Editing a minibinder against a bacterial DUF3303 family protein

The surface that the binder covered on its target, a bacterial DUF3303 family protein, comprised an exposed strand edge, the sheet beside it and two flanking helices, with hydrophobic patches among charged residues. The 68-residue binder met it with three helices and a short strand. Nothing here was made or measured: all structures and binding effects were computed.

Target sequence: MLFMTIYTYEPKDREAVIKRRAEKGTMAPPGMKIVGEWSALTGGRVFRLVEVDDPRVMLGASAAWADLGKIESVLVMETEEVMKLFASR

Starting binder: DNLSSMSEAEVFLAIWEIIAKGKKEGKSDIEIVSLLLDFFDENADYPDALTFTFTAERIKEIEKILNQ

The predicted pose of the binder on its target:
């Protein structure tokens, strides 16, 4: 399943977030495929498009970052697939 | 019962149980999304968007439920 994850941190924590990313990388656990990662140029947000099918994998990935911010996870699908899904319902 | 009594952690785990079961049964992602939409239609008190927020506190709550 495909999720857009949104990591939000306070300006006071930006240096710590950048340092951890530089030192430890993505920290994506086995069972998570990072399709893409983007940093907001304004505000304190990092976006990851991930493939994950196991809640423990998602929870573990979130735990690696939750001390410095929050992670929102949104189930997503390509719009063309959504259009097919709703056409058949 | 069912809808207004569930915490966000319990909703999260219920959604992931639908995902995990569908994957185990060999269902496509489209089929699993259809089951999730049916779950929300039956549970009209839940948010329309599948958004989960993970704070350190919420992660501990979910881990506690998973380890029971």
């Amino acid at each position: 399943m495909l999720f857009m994850t949104i990591y939000t941190y306070e300006p006071k924590d930006r240096e710590a977030v950048i340092k951890r990313r530089a030192e430890k990388g993505t920290m994506a656990p086995p069972g998570m495929k990072i399709v893409g990662e983007w940093s907001a140029l304004t505000g304190g947000r990092v976006f990851r498009l991930v493939e994950v099918d196991d809640p423990r994998v998602m929870l573990g990935a979130s735990a690696a970052w939750a001390d410095l911010g929050k992670i929102e996870s949104v189930l997503v699908m390509e719009t063309e697939e959504v259009m097919k899904l709703f056409a058949s319902r | 019962d069912n809808l207004s009594s569930m915490s966000e952690a319990e909703v999260f785990l219920a959604i992931w149980e639908i995902i995990a079961k569908g994957k185990k049964e060999g269902k496509s992602d489209i089929e699993i999304v259809s089951l999730l939409l049916d779950f929300f239609d039956e549970n009209a008190d839940y948010p329309d968007a599948l958004t989960f927020t993970f704070t350190a506190e919420r992660i501990k709550e979910i881990e506690k439920i998973l380890n029971q």

Each mutant was compared with the parent sequence, the best design up to that point.

The first mutant carried D29H, in the binder's second helix, where Asp29 lay against target Met1. Predicted affinity stayed about the same. His29 also reached target Met77, but binder Ile30 lost that contact, perhaps cancelling any benefit.

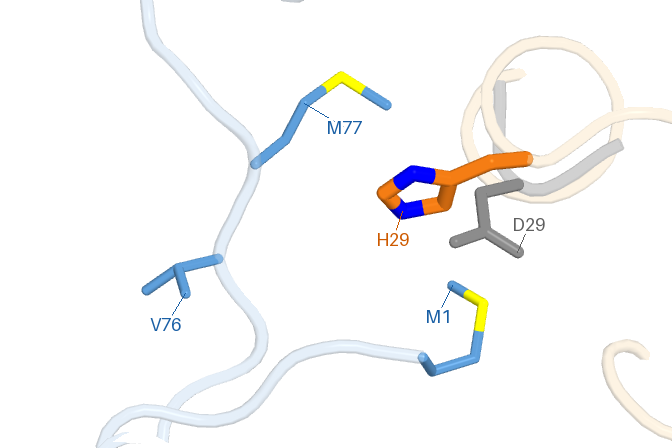
D29H beside target Met1, Val76 and Met77, with the old side chain gray, the new one orange and target residues blue. Only one of the repeated predictions is pictured each time, with dashes for its possible hydrogen bonds; the text follows the consensus of the predictions, so the two can differ.

F52Y and E63L came together. Phe52, in the binder's strand, touched target Ser73 and shared a backbone hydrogen bond with it; Glu63, in the third helix, rested on target Leu59. The pair was expected to neither help nor hurt. Tyr52 lost the packing but kept the bond, which needs no particular side chain, and Leu63 still met Leu59.

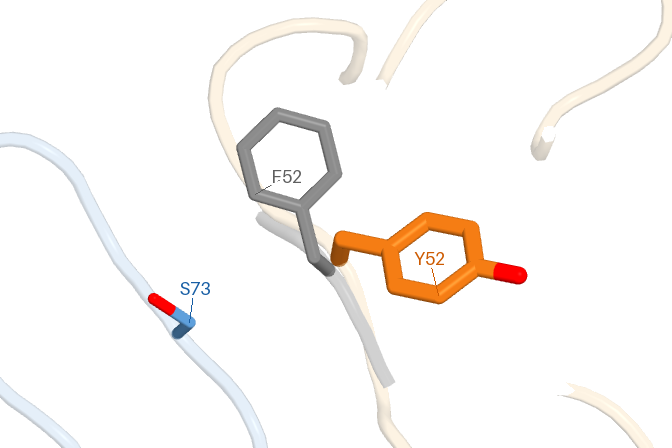
F52Y beside target Ser73.

E63G removed the side chain resting on target Leu59. Binding was predicted to be essentially unchanged. Gly63 hardly reached Leu59, so that contact probably contributed little.

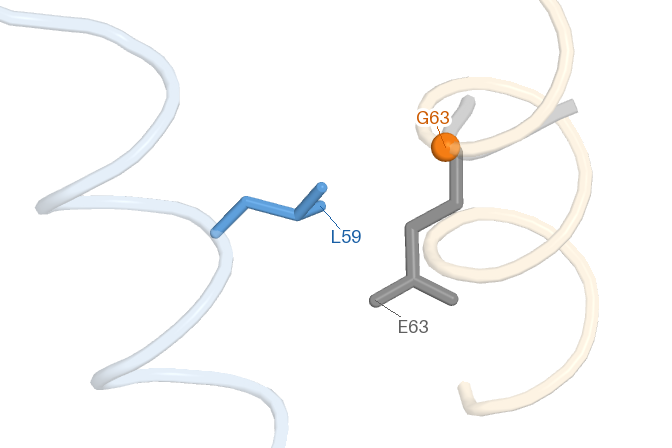
E63G beside target Leu59.

I30M, I32V and S34A altered the second helix, where Ile30 touched target Met77 and Glu81, Ile32 touched Met1, and Ser34 hydrogen-bonded to Arg89. Predicted affinity held steady. Met30 lay against target Glu81, Lys84 and Leu85, Val32 kept Met1, and Ala34 lost the hydrogen bonds. Gains and losses may have balanced.

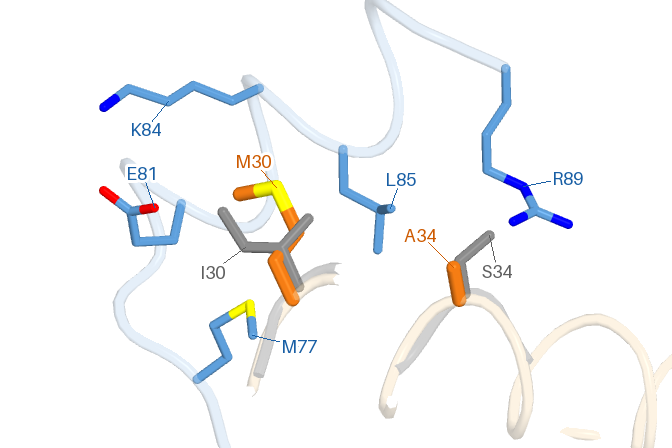
I30M and S34A among target Met77, Glu81, Lys84, Leu85 and Arg89.

W16L changed a first-helix tryptophan that spread across target Phe3, Val52, Asp53, Asp54, Pro55 and Met58. It was expected to leave affinity much as it was. Leu16 touched only target Pro55 and Arg56, suggesting that the broad tryptophan footprint was dispensable.

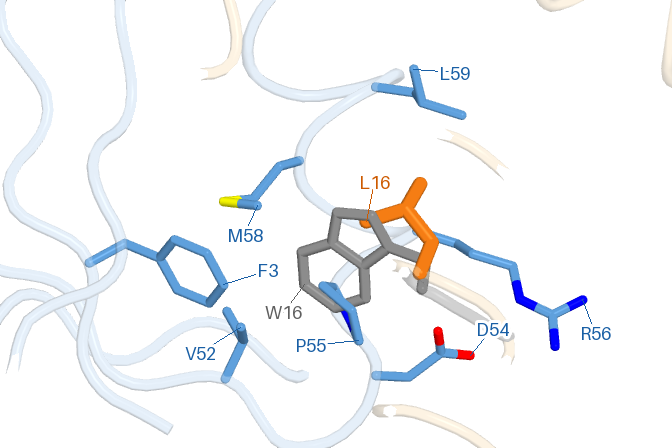
W16L near target Phe3, Val52, Asp54, Pro55, Arg56 and Met58.

W16S replaced the same tryptophan, lying over target Phe3, Met58 and their neighbors, with serine. This was predicted to improve binding greatly, and the mutant became the parent sequence. Ser16 touched target Pro55 and Arg56, as leucine had, but binder Phe12 now also reached Arg56 and Leu59, and binder Leu13 reached Arg56. A small residue probably let the first helix settle against the target helix.

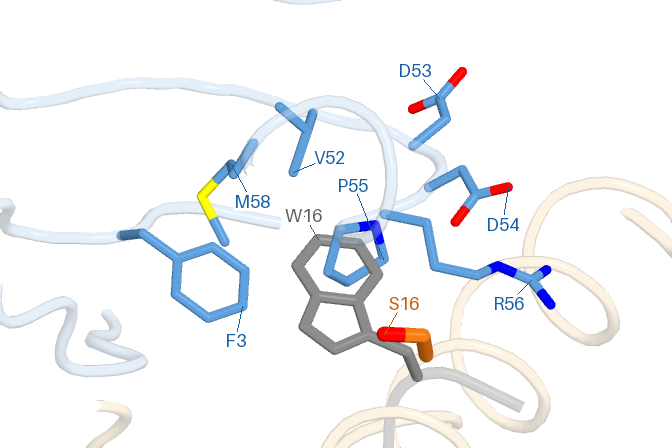
W16S near target Phe3, Val52, Asp53, Asp54, Pro55, Arg56 and Met58.

S16A removed the hydroxyl from the serine facing target Pro55 and Arg56. Predicted affinity barely moved. Ala16 kept both contacts, pointing to size, more than polarity, as the useful property.

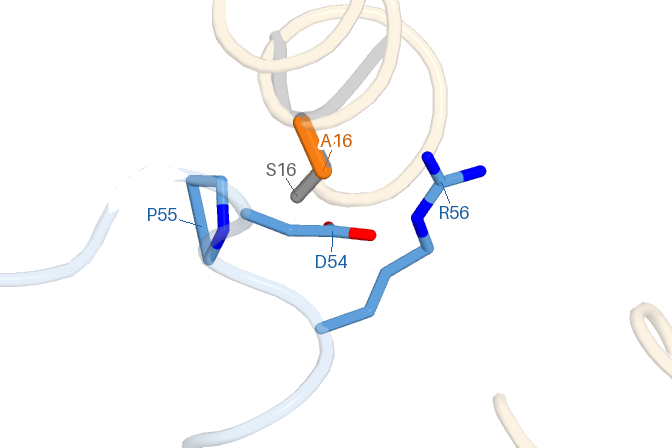
S16A beside target Asp54, Pro55 and Arg56.

L13E and I19D put acids into the first helix, where Leu13 touched target Arg56 and Ile19 touched Met1 and Pro55. Predicted affinity decreased sharply. No reliable bound arrangement emerged, so new contacts could not be read. Burying a charge near target Asp53 and Asp54 might have been costly for Asp19, but the edits were not tested separately.

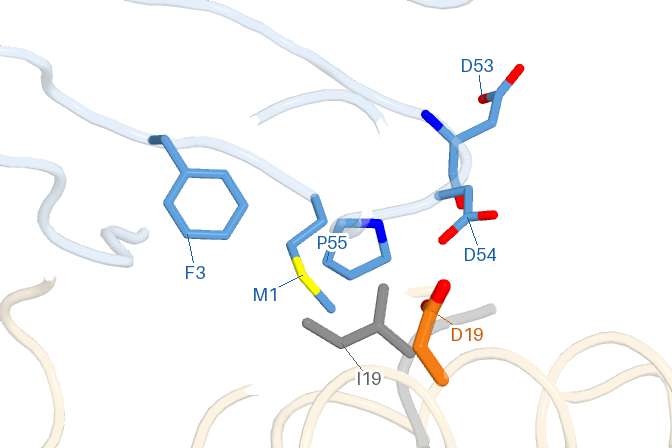
I19D near target Met1, Phe3, Asp53, Asp54 and Pro55.

S16F put an aromatic ring in place of the serine against target Pro55 and Arg56. It was predicted to impair binding. Phe16 added a contact with target Met58, but binder Phe12 lost Pro55, Arg56 and Leu59. Bulk here seemed to prop the helices apart, consistent with tryptophan and leucine also trailing serine.

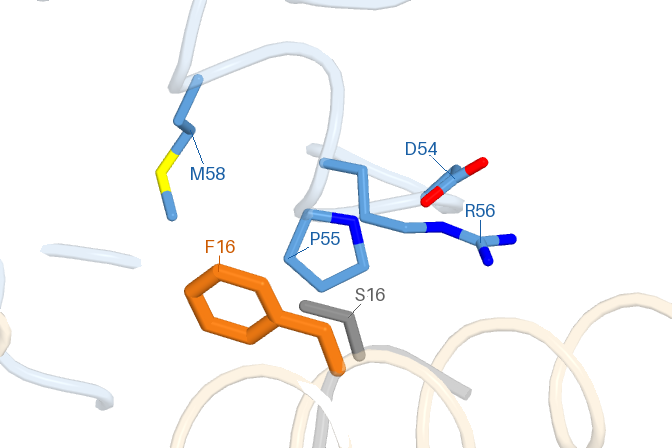
S16F beside target Asp54, Pro55, Arg56 and Met58.

The next mutant combined A20G, D38M and F52H. Ala20 touched target Asp54, Asp38 formed a salt bridge with Arg89, and Phe52 now leaned on Phe3 while bonding to the Ser73 backbone. The combination was expected to reduce affinity. Gly20 only grazed target Asp53, Met38 found no lasting partner, and His52 kept the backbone bond but lost Phe3. Any of these losses, or glycine's tendency to loosen helices, could have been responsible.

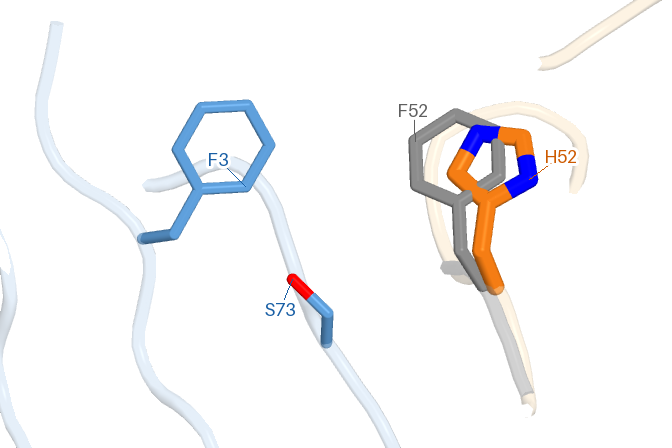
F52H beside target Phe3 and Ser73.

L50G, A56P and K64A followed. Leu50, in a binder loop, packed against target Leu75 and hydrogen-bonded to its backbone; in the third helix, Ala56 grazed target Ala66 and Lys64 had no stable partner. No real change in binding was predicted. Gly50 kept the bond without the packing, Pro56 settled on Ala66, and Ala64 stayed clear of the target. The new contact may have offset the lost one.

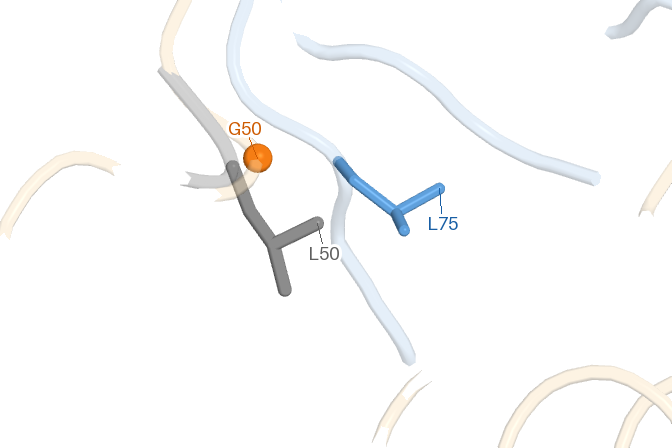
L50G beside target Leu75.

A56P then appeared with V33A and I65L. Ala56 grazed target Ala66, Val33 in the second helix touched Met77 and Leu85, and Ile65 in the third made no lasting target contact. Predicted affinity increased, and all three edits entered the parent sequence. Pro56 met Ala66, Ala33 kept only Met77, and Leu65 remained off the interface. Binder Ile19 gained target Phe3, Ile30 gained Lys84, and Ser34 gained a backbone hydrogen bond to Arg89. The smaller Ala33 may have allowed closer seating, and proline suits a helix's start, but no edit was isolated.

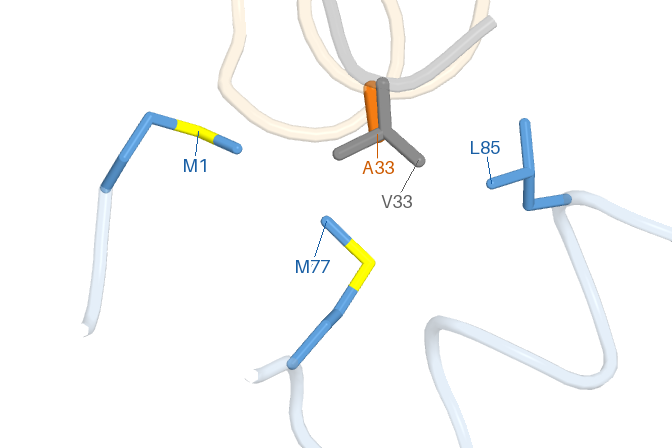
V33A among target Met1, Met77 and Leu85.

D29W, S34Y and L50M came next. Asp29 touched target Met1 near the like-charged Glu51, Ser34 hydrogen-bonded to Arg89, and Leu50 now only brushed Val74. Together they were expected to hurt binding. Trp29 reached target Met1 and Met77, Tyr34 traded Arg89 for packing and a hydrogen bond with Leu85, and Met50 packed against and bonded to Leu75. However, binder Ile19 lost target Phe3, and Ile30 lost Lys84 and Leu85. The large rings possibly displaced their neighbors, though no single edit could be blamed.

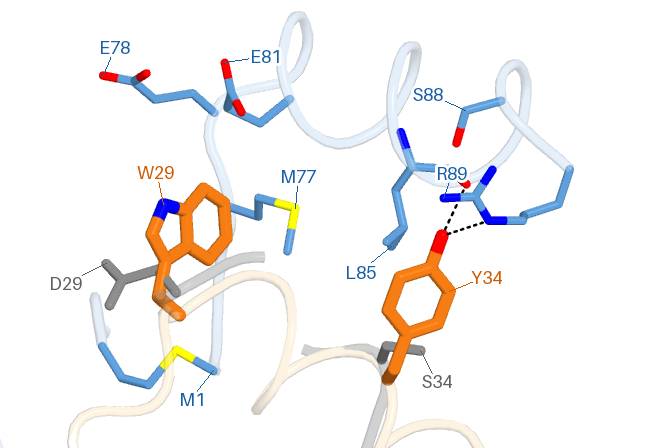
D29W and S34Y near target Met1, Met77, Glu81, Leu85 and Arg89.

E8P changed a glutamate early in the first helix that had no stable target contact. Predicted affinity was about level with that of the parent sequence. Pro8 also stayed away from the target, which probably explained the indifference.

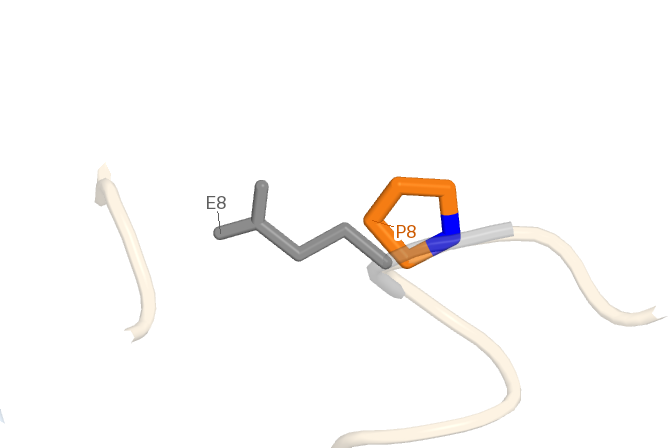
E8P, with no target residue near enough to draw.

L37I reshaped a second-helix leucine touching target Leu85, Phe86 and Arg89. It was expected to have little effect on affinity. Ile37 lost Leu85 but kept the others, so either hydrophobic shape appeared adequate.

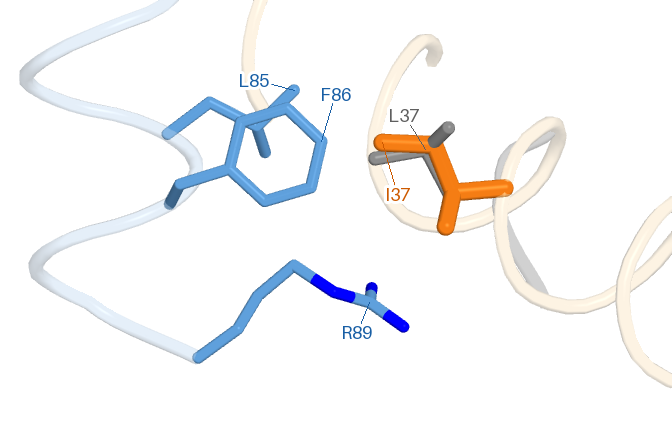
L37I beside target Leu85, Phe86 and Arg89.

E8P returned alongside I15V, both in the first helix. Glu8 lay off the interface, and Ile15 just brushed target Phe3. The pair was expected to enhance affinity and was carried forward. Neither new residue held a target contact. Since E8P alone had been neutral, I15V seemed to matter, by itself or with the proline, but the contacts did not explain why.

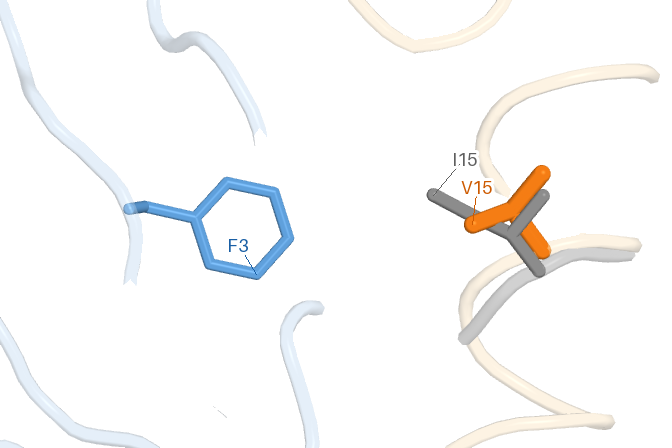
I15V near target Phe3.

That mutant was the best overall. Carrying E8P, I15V, W16S, V33A, A56P and I65L, it had a confidently modelled interface and was predicted to bind far better than the starting binder.

Final binder: DNLSSMSPAEVFLAVSEIIAKGKKEGKSDIEIASLLLDFFDENADYPDALTFTFTPERIKEIEKLLNQ

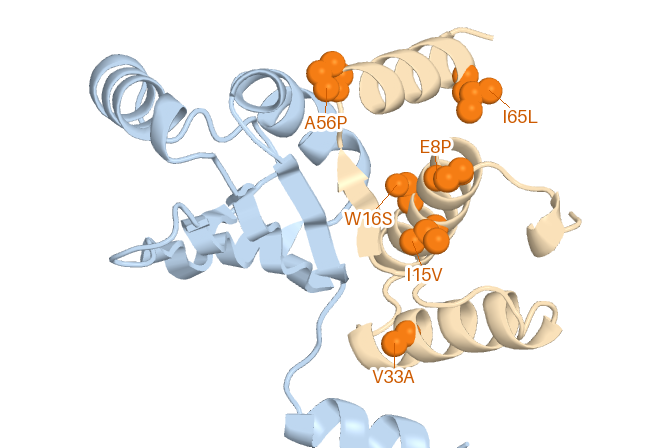
The final complex, with the target pale blue, the binder pale orange and side chains that differ from the start as orange spheres.

The predictions favored, most clearly, a small serine or alanine at binder position 16, with hydrophobic Phe12 and Leu13 against the target's Pro55, Arg56 and Leu59 patch and Ile19 on Met1, Phe3 and Pro55. Binder Glu17 added a salt bridge to target Arg56. The favored design also offered target Arg89 a hydrogen-bonding Ser34 and acidic Asp38 and Asp41, with leucine at 37, or equally isoleucine, against Phe86. Binder residues 50, 52 and 54 paired through their backbones with target Leu75, Ser73 and Ile71, while the rings of Phe52 and Phe54 covered Phe3 and Leu59, respectively. Val15, Ala33, Pro56 and Leu65 were favored only within combinations.

The predictions argued against bulk at binder position 16 and, from combined edits only, against acids at 13 and 19, large rings at 29 and 34, and giving up Ala20, Asp38 and Phe52 together.